The starting design is a nanobody that sits against a carrier domain-containing protein from Pseudonocardiaceae, mainly through its CDR3 loop. The target sequence may represent one domain of that protein. All structures and binding effects described here are predicted by computation, and none is measured.

Target sequence: MTTNEAVDSVADSEVATRISAYVETKAKAAVAHDTDLAEAGILTSMVAMEMVVFLESAFEISIIGRDLKMDNFRTVNTMAALVTRLRETAADA

Starting nanobody: QVQLVESGGGLVQAGGSLRLSCTASGRTFSTAVMAWFRQAPGKERDRVSAISKSGSRTWYHDSVKGRFTISRDNAKNTVYLQMNSLKPEDTAVYYCAALVYLGDDIFDSTTYWGQGTQVTVSS

Modelled complex:
Amino acid sequence: MTTNEAVDSVADSEVATRISAYVETKAKAAVAHDTDLAEAGILTSMVAMEMVVFLESAFEISIIGRDLKMDNFRTVNTMAALVTRLRETAADA
Amino acid sequence: QVQLVESGGGLVQAGGSLRLSCTASGRTFSTAVMAWFRQAPGKERDRVSAISKSGSRTWYHDSVKGRFTISRDNAKNTVYLQMNSLKPEDTAVYYCAALVYLGDDIFDSTTYWGQGTQVTVSS
Repeated sequence: MTTNEAVDSVADSEVATRISAYVETKAKAAVAHDTDLAEAGILTSMVAMEMVVFLESAFEISIIGRDLKMDNFRTVNTMAALVTRLRETAADA
Repeated sequence: QVQLVESGGGLVQAGGSLRLSCTASGRTFSTAVMAWFRQAPGKERDRVSAISKSGSRTWYHDSVKGRFTISRDNAKNTVYLQMNSLKPEDTAVYYCAALVYLGDDIFDSTTYWGQGTQVTVSS
């Protein structure tokens, strides 16, 4: 229960923290990790483009095709999950 | 296409109140998340408040929470910002924004901006 889940939790938390910090520069306010960024008015089309660029650069991943679904970008948590998945895919390639 | 027209700005003394309105024309207003932003001289444009498509969820910048209330009337294609207990630091140009998400892809979205209405709060 503990070691593997703790490592995944810490990795997701550290990724989520970095994403949260970036989101907060755009919102100019604290943002909960489960806040719907589209409904909160943060995820404008410009911010969406900036977010993709940020995630690709910060985490050395590529976000294309079906990974550009809105649901992957609705919250800090879902973006952290996307990043974690894509980093695992990139390591296997 | 959505066109947004703000109204209700003006000069008010500290402690006073103003109600901003933003009326949308063109496409269906009810499919948009509506938001108010403000920009003070020398500062970046900051989000003040937002309201979900249905009106069921709202968000506020911490500096205005408890003083400002966002609401919408989808029958009139209008979003409102009731601003109470106004302070000089609330002085800014206030912009209405409509965030329209047309599909599942994050790039299938458009943000429409109004021209802005000036709010000036004197001490």

Residues are numbered sequentially along each chain, without an antibody numbering scheme. In CDR3, Ile106 and Phe107 cover a hydrophobic patch formed by target Ala48, Met49, Val52, Leu68, Met70 and Phe73. The backbones of nanobody Asp104 and Ile106 hydrogen bond to those of target Met70 and Leu68, respectively. Nanobody Leu99, Tyr101 and Thr111 lie along the target stretch from Ala38 to Thr44, which Val33 of CDR1, Trp59 of CDR2 and framework Arg47 also contact. Framework Asp46 rests on target Lys28.

Each step makes substitutions in the incumbent, the best nanobody so far, and is judged against it.

## Step 1: Asp104Asn and Ile106Leu

In CDR3, Asp104 forms a backbone hydrogen bond with target Met70, while Ile106 packs against target Ala48, Leu68, Met70 and Phe73. Replacing them with Asn and Leu is predicted to be neutral, and the incumbent stays. Leu106 preserves the contacts of isoleucine, as suits an aliphatic residue of equal size. Asn104 keeps the backbone bond and adds hydrogen bonds to target Met70 and Asp71, and nanobody Arg47 gains one to the backbone of target Lys26. These additions bring no evident net gain.

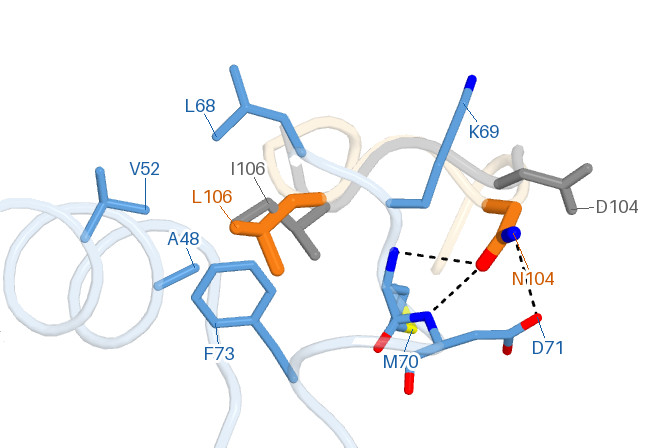
Asp104Asn and Ile106Leu near target Leu68, Met70, Asp71 and Phe73, with old side chains in gray, new ones in orange and target residues in blue. These views use one predicted model apiece and draw its polar contacts as dashes; the text goes by what most predictions agree on, which may be fewer bonds.

## Step 2: Ile106Phe

Ile106, which occupies the hydrophobic patch and pairs its backbone with target Leu68, becomes phenylalanine. The modelled interface deteriorates sharply, and the variant cannot be placed on the target with confidence. A rigid aromatic ring is probably too bulky for a site that accommodates isoleucine or leucine.

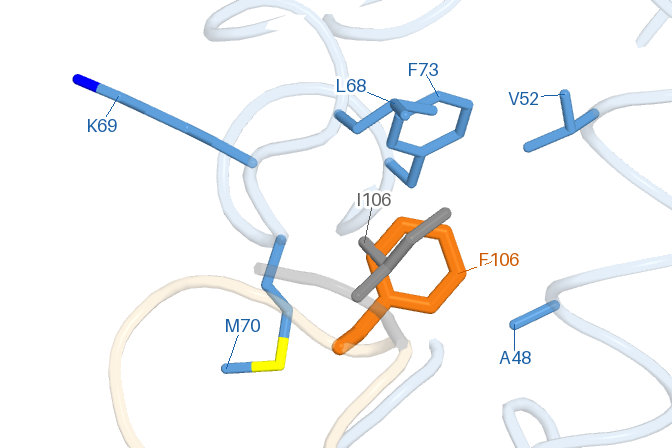
Ile106Phe among target Ala48, Val52, Leu68, Met70 and Phe73.

## Step 3: Asp104Glu and Ile106Tyr

This step lengthens the acidic side chain at 104 and puts a phenol ring at 106, the positions whose backbones bond to target Met70 and Leu68. The pair is predicted to be strongly deleterious. No reliable pose emerges. Crowding of the patch by tyrosine is plausible, although this step alone cannot apportion the loss.

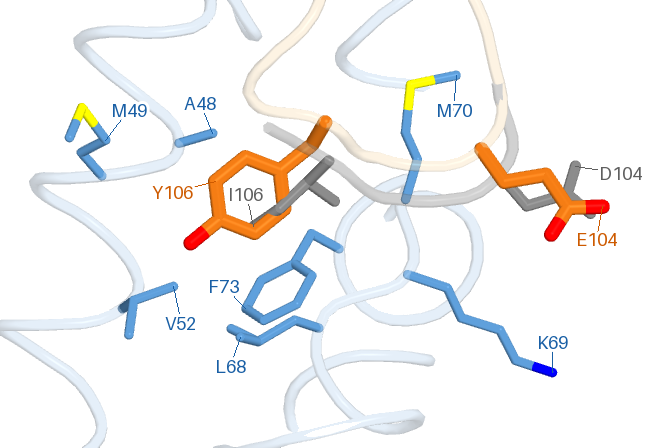
Asp104Glu and Ile106Tyr beside target Met49, Val52, Leu68, Met70 and Phe73.

## Step 4: Ile106Tyr

Tyrosine now replaces Ile106 on its own, facing target Ala48, Leu68, Met70 and Phe73. The modelled interface deteriorates, and the binding mode is uncertain. The result again suggests that aromatic bulk fits poorly here. Since the loss is smaller than in step 3, Glu104 may carry an additional cost in that pair.

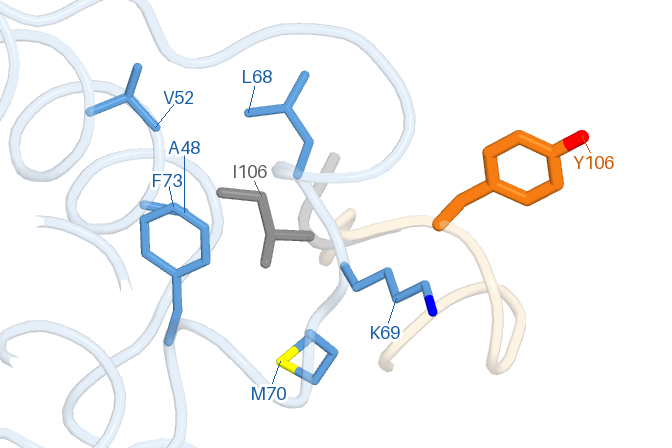
Ile106Tyr laid onto the incumbent's pose, near target Ala48, Leu68, Met70 and Phe73.

## Step 5: Ala50Gln

Ala50 of CDR2 only grazes target Ala40 and Gly41. Glutamine in its place is predicted to be highly deleterious, leaving no dependable pose. The light contact of alanine may reflect a tight space, with little room for a longer polar side chain.

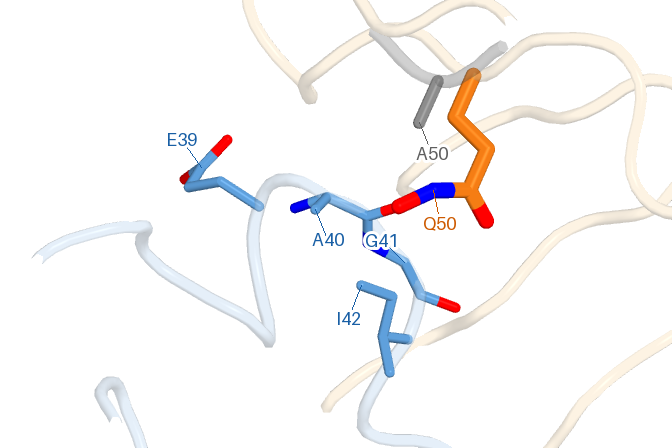
Ala50Gln opposite target Glu39, Ala40, Gly41 and Ile42.

## Step 6: Leu99Tyr

Near the start of CDR3, Leu99 rests against target Gly41 and Thr44. With tyrosine there, the modelled interface deteriorates and the nanobody's placement becomes doubtful. Glycine lets a partner come close to the target backbone, and leucine probably fits that surface better than a long, flat ring.

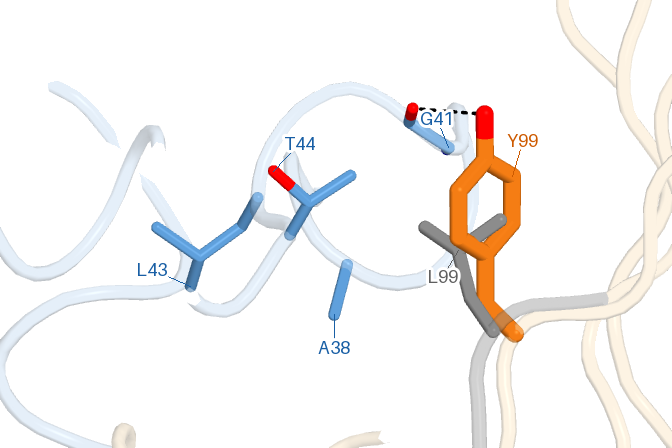
Leu99Tyr near target Ala38, Gly41, Leu43 and Thr44.

## Step 7: Leu99Arg

The same leucine, lying on target Gly41 and Thr44, is exchanged for arginine. The prediction is deleterious, with no trustworthy pose to inspect. Neither of these target residues offers a countercharge, so the likely cost is a partly buried cation where compact nonpolar packing is needed.

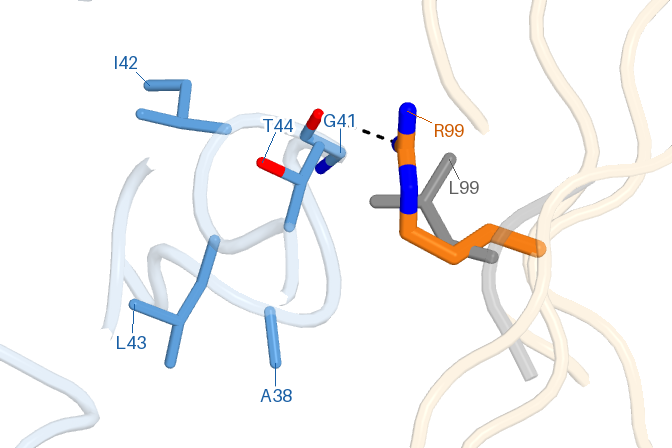
Leu99Arg along the target loop from Gly41 to Thr44.

## Step 8: Thr111Ala

Thr111, late in CDR3, packs against target Thr44. Trimming it to alanine is predicted to be deleterious, and the complex is no longer confidently modelled. A methyl group may simply be too short to maintain contact with this part of the target.

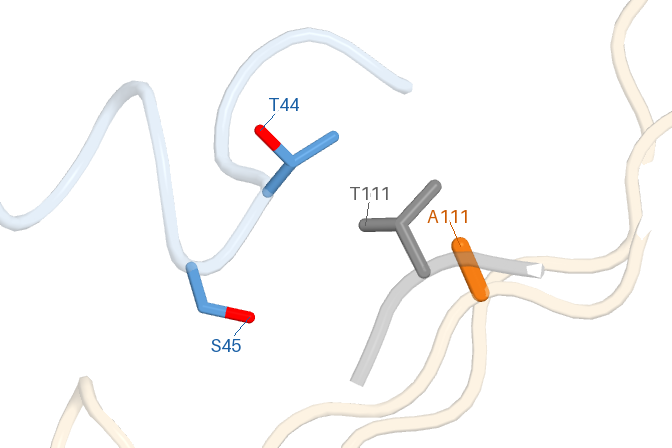
Thr111Ala beside target Thr44 and Ser45.

## Step 9: Arg57Ile

Arg57 of CDR2, which makes only marginal contact with target Glu39, becomes isoleucine. The modelled interface deteriorates, and no convincing pose is found. Even without close contact, a positive charge may be useful beside this acidic residue, and isoleucine cannot supply one.

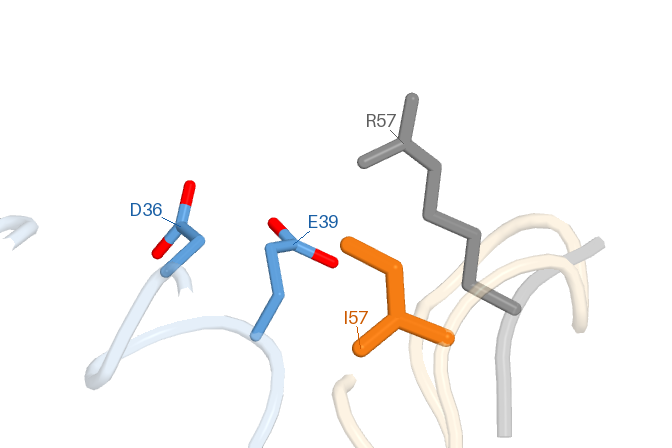
Arg57Ile near target Asp36 and Glu39.

## Step 10: Arg57Leu

Leucine takes the place of Arg57 at the edge of target Glu39. This substitution is predicted to be deleterious, and the pose remains unresolved. Two differently branched hydrocarbons give the same outcome, which points to the loss of arginine's charge or reach as the likely cause.

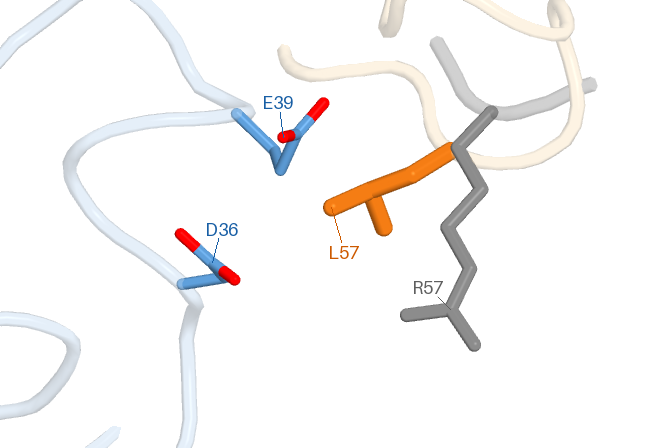
Arg57Leu facing target Asp36 and Glu39.

## Step 11: Ala50Asn and Trp59Gln

Both CDR2 positions receive amides. Ala50 lightly touches target Ala40 and Gly41, and Trp59 packs against target Glu39 and Ala40. The modelled interface deteriorates, without a well-defined pose. Removing the broad indole surface could cost packing and enlarging residue 50 could cause crowding, but the step does not separate these effects.

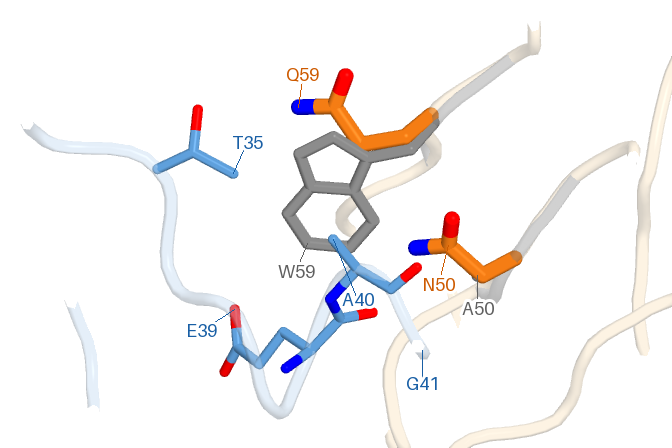
Ala50Asn and Trp59Gln laid onto the incumbent's pose, near target Glu39, Ala40 and Gly41.

## Step 12: Leu99His and Phe107Ser

Two nonpolar CDR3 residues become polar: Leu99, on target Gly41 and Thr44, and Phe107, on target Met49, Val52 and Leu68. Together the substitutions are predicted to be deleterious, and the nanobody's position is uncertain. Serine would leave part of the hydrophobic patch uncovered, while histidine may share the poor fit of the other replacements at 99. Either could account for the loss.

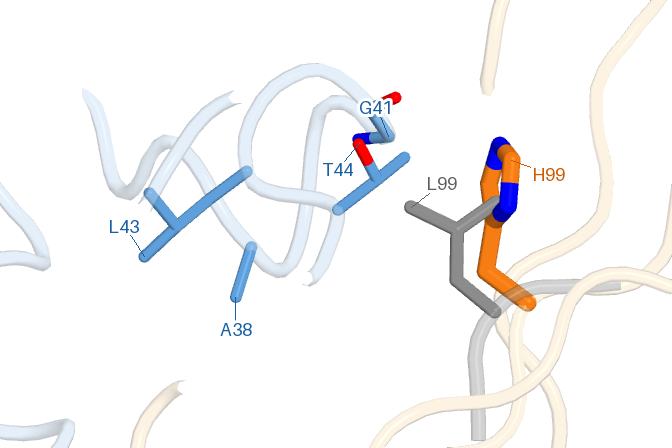
The Leu99His substitution near target Ala38, Gly41, Leu43 and Thr44.

## Step 13: Asp105Pro

Asp105 brushes target Leu68 and Met70, and lies between the two CDR3 residues that bond to their backbones. With proline at this position, the modelled interface deteriorates severely and no credible pose remains. Proline restricts backbone geometry and lacks an amide hydrogen, so it probably disturbs the loop shape that those flanking bonds require.

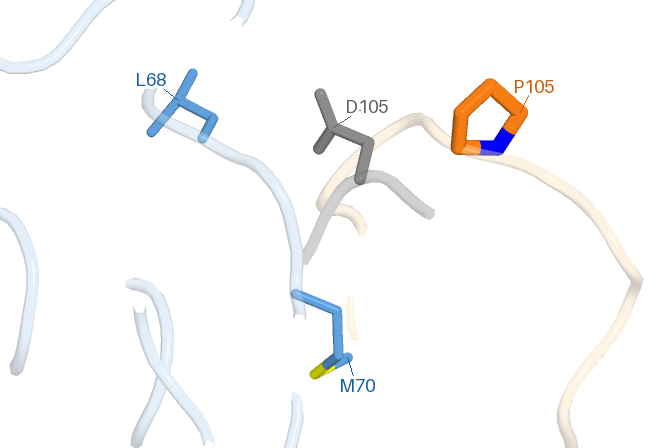
Asp105Pro laid onto the incumbent's pose, beside target Leu68 and Met70.

## Step 14: Ala50Asn

Asparagine alone replaces Ala50, next to target Ala40 and Gly41, with nanobody Trp59 intact. The predicted effect is deleterious, and the pose is unreliable. Both amides tried here fare poorly, the longer glutamine more so, consistent with limited room. This substitution also suffices for a loss like that of step 11, leaving the role of Trp59 unsettled.

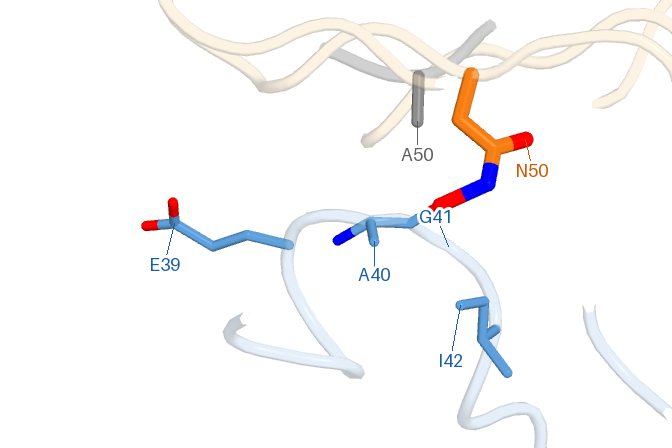
Ala50Asn opposite target Glu39, Ala40, Gly41 and Ile42.

## Step 15: Thr111Met

Thr111, in contact with target Thr44, is replaced by the longer, flexible methionine. The modelled interface is essentially unchanged, so the incumbent is retained. Met111 still packs against target Thr44. Taken with the alanine result, this suggests that reaching the target matters and that the threonine hydroxyl is dispensable in this design.

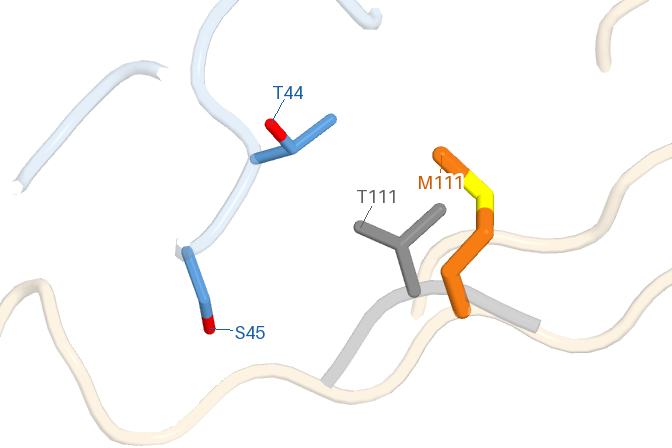
Thr111Met beside target Thr44 and Ser45.

## Step 16: Ser109Val

Ser109 of CDR3, in slight contact with target Ser45, becomes valine. The modelled interface improves markedly, and the variant becomes the incumbent. Val109 packs against target Thr44 and Ser45, where a loop enters a helix, and its backbone hydrogen bonds to Ser45. Elsewhere, nanobody Arg57 forms a salt bridge with target Glu39, nanobody Ser52 packs on that same glutamate, and Tyr101 bonds to the backbone of target Ala38. The branched side chain probably fills a gap and steadies CDR3, letting the wider interface settle.

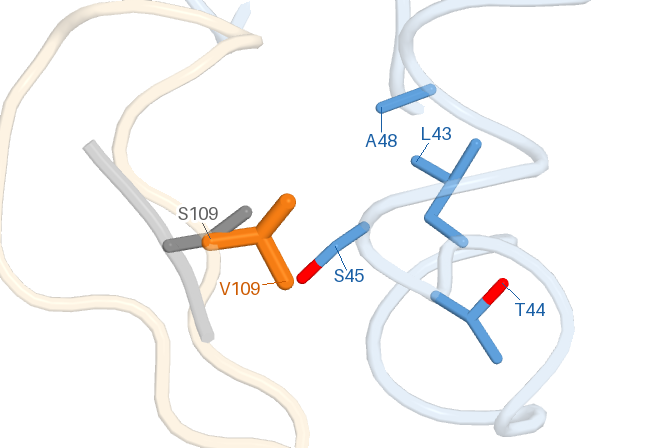
Ser109Val near target Leu43, Thr44, Ser45 and Ala48.

## Step 17: Asp105Ser

In the incumbent carrying Val109, serine replaces Asp105, which skims target Leu68 and Met70. The substitution is predicted to be beneficial and is carried forward. Ser105 touches those residues and target Lys69 only lightly, so the contacts do not explain the gain. A small, uncharged residue may be easier to hold beside the hydrophobic patch, while preserving the backbone freedom that proline removes.

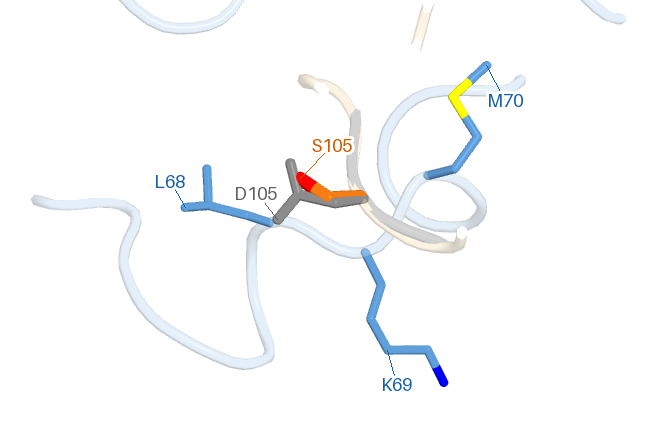
Asp105Ser beside target Leu68, Lys69 and Met70.

## Step 18: Val100Tyr and Thr111Asp

Val100 of CDR3 has no persistent target contact, whereas Thr111 in the present incumbent hydrogen bonds to target Ser45 through both side chain and backbone. With tyrosine at 100 and aspartate at 111, the modelled interface improves, and both enter the incumbent.

Tyr100 also makes no lasting contact. The Asp111 side chain packs against target Ser45 and bonds to its hydroxyl and backbone, although the backbones of nanobody residues 109 and 111 no longer bond to that serine. Framework Trp113 gains packing on target Thr44 as Leu99 loses it. A carboxylate is well suited to the start of a helix, and Tyr100 might support the loop indirectly, but neither substitution is tested alone.

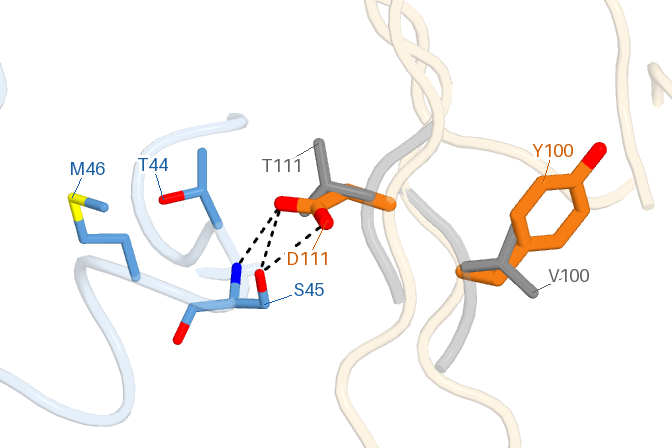
Val100Tyr and Thr111Asp, shown with target Thr44, Ser45 and Met46.

## Step 19: Ile106Gly

Ile106 now contacts target Val52 as well as Ala48, Leu68, Met70 and Phe73, and retains its backbone bond to Leu68. Removing its side chain is predicted to be strongly deleterious, and the incumbent stands. The pose shifts, with Gly106 only grazing target Met70 and nanobody Phe107 picking up target Ala48 and Met70. Nanobody Arg47 loses its contacts with target Ala27, and nanobody Ser52 leaves target Glu39. An aliphatic side chain at 106 therefore appears to anchor the orientation of the whole binder.

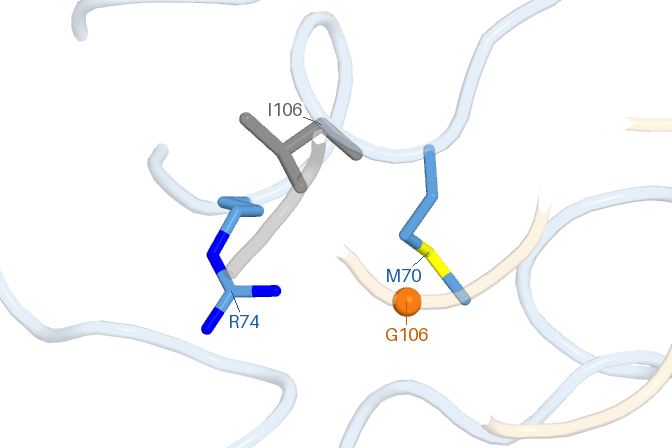
Ile106Gly with the incumbent laid onto the new pose, near target Met70 and Arg74.

## The final design and the target's preferences

The best design is that of step 18, carrying Val100Tyr, Asp105Ser, Ser109Val and Thr111Asp. Its modelled interface is confidently placed and greatly improved over the start.

Final nanobody: QVQLVESGGGLVQAGGSLRLSCTASGRTFSTAVMAWFRQAPGKERDRVSAISKSGSRTWYHDSVKGRFTISRDNAKNTVYLQMNSLKPEDTAVYYCAALYYLGDSIFDVTDYWGQGTQVTVSS

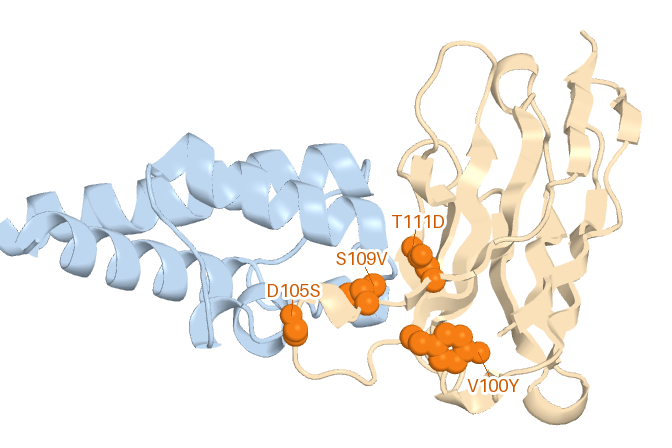
The final complex, with the target in pale blue, the nanobody in pale orange and the side chains that differ from the start as orange spheres.

The predictions favor a medium-sized aliphatic residue at nanobody position 106, seated in the patch around target Leu68, Met70 and Phe73. Isoleucine serves, and leucine is tolerated alongside Asn104. Phe107 covers the adjoining target Met49 and Val52, though its contribution is not isolated. Nanobody residues 104 and 106 pair with the target backbone, and serine is preferred to aspartate between them.

Around target Thr44 and Ser45, the models favor a compact nonpolar valine at 109, the source of the largest predicted gain, and a side chain at 111 long enough to make contact. Aspartate, paired with Tyr100, gives the best result there. Along target Ala38 to Leu43, they favor retaining nanobody Leu99, the small Ala50 and the positive Arg57 opposite target Glu39, with Tyr101 and Trp59 supplying further packing.

The substitutions to avoid, according to these predictions, are aromatics or glycine at nanobody position 106, proline at 105, tyrosine or arginine at 99, amides at 50, aliphatic replacements for Arg57, and alanine at 111.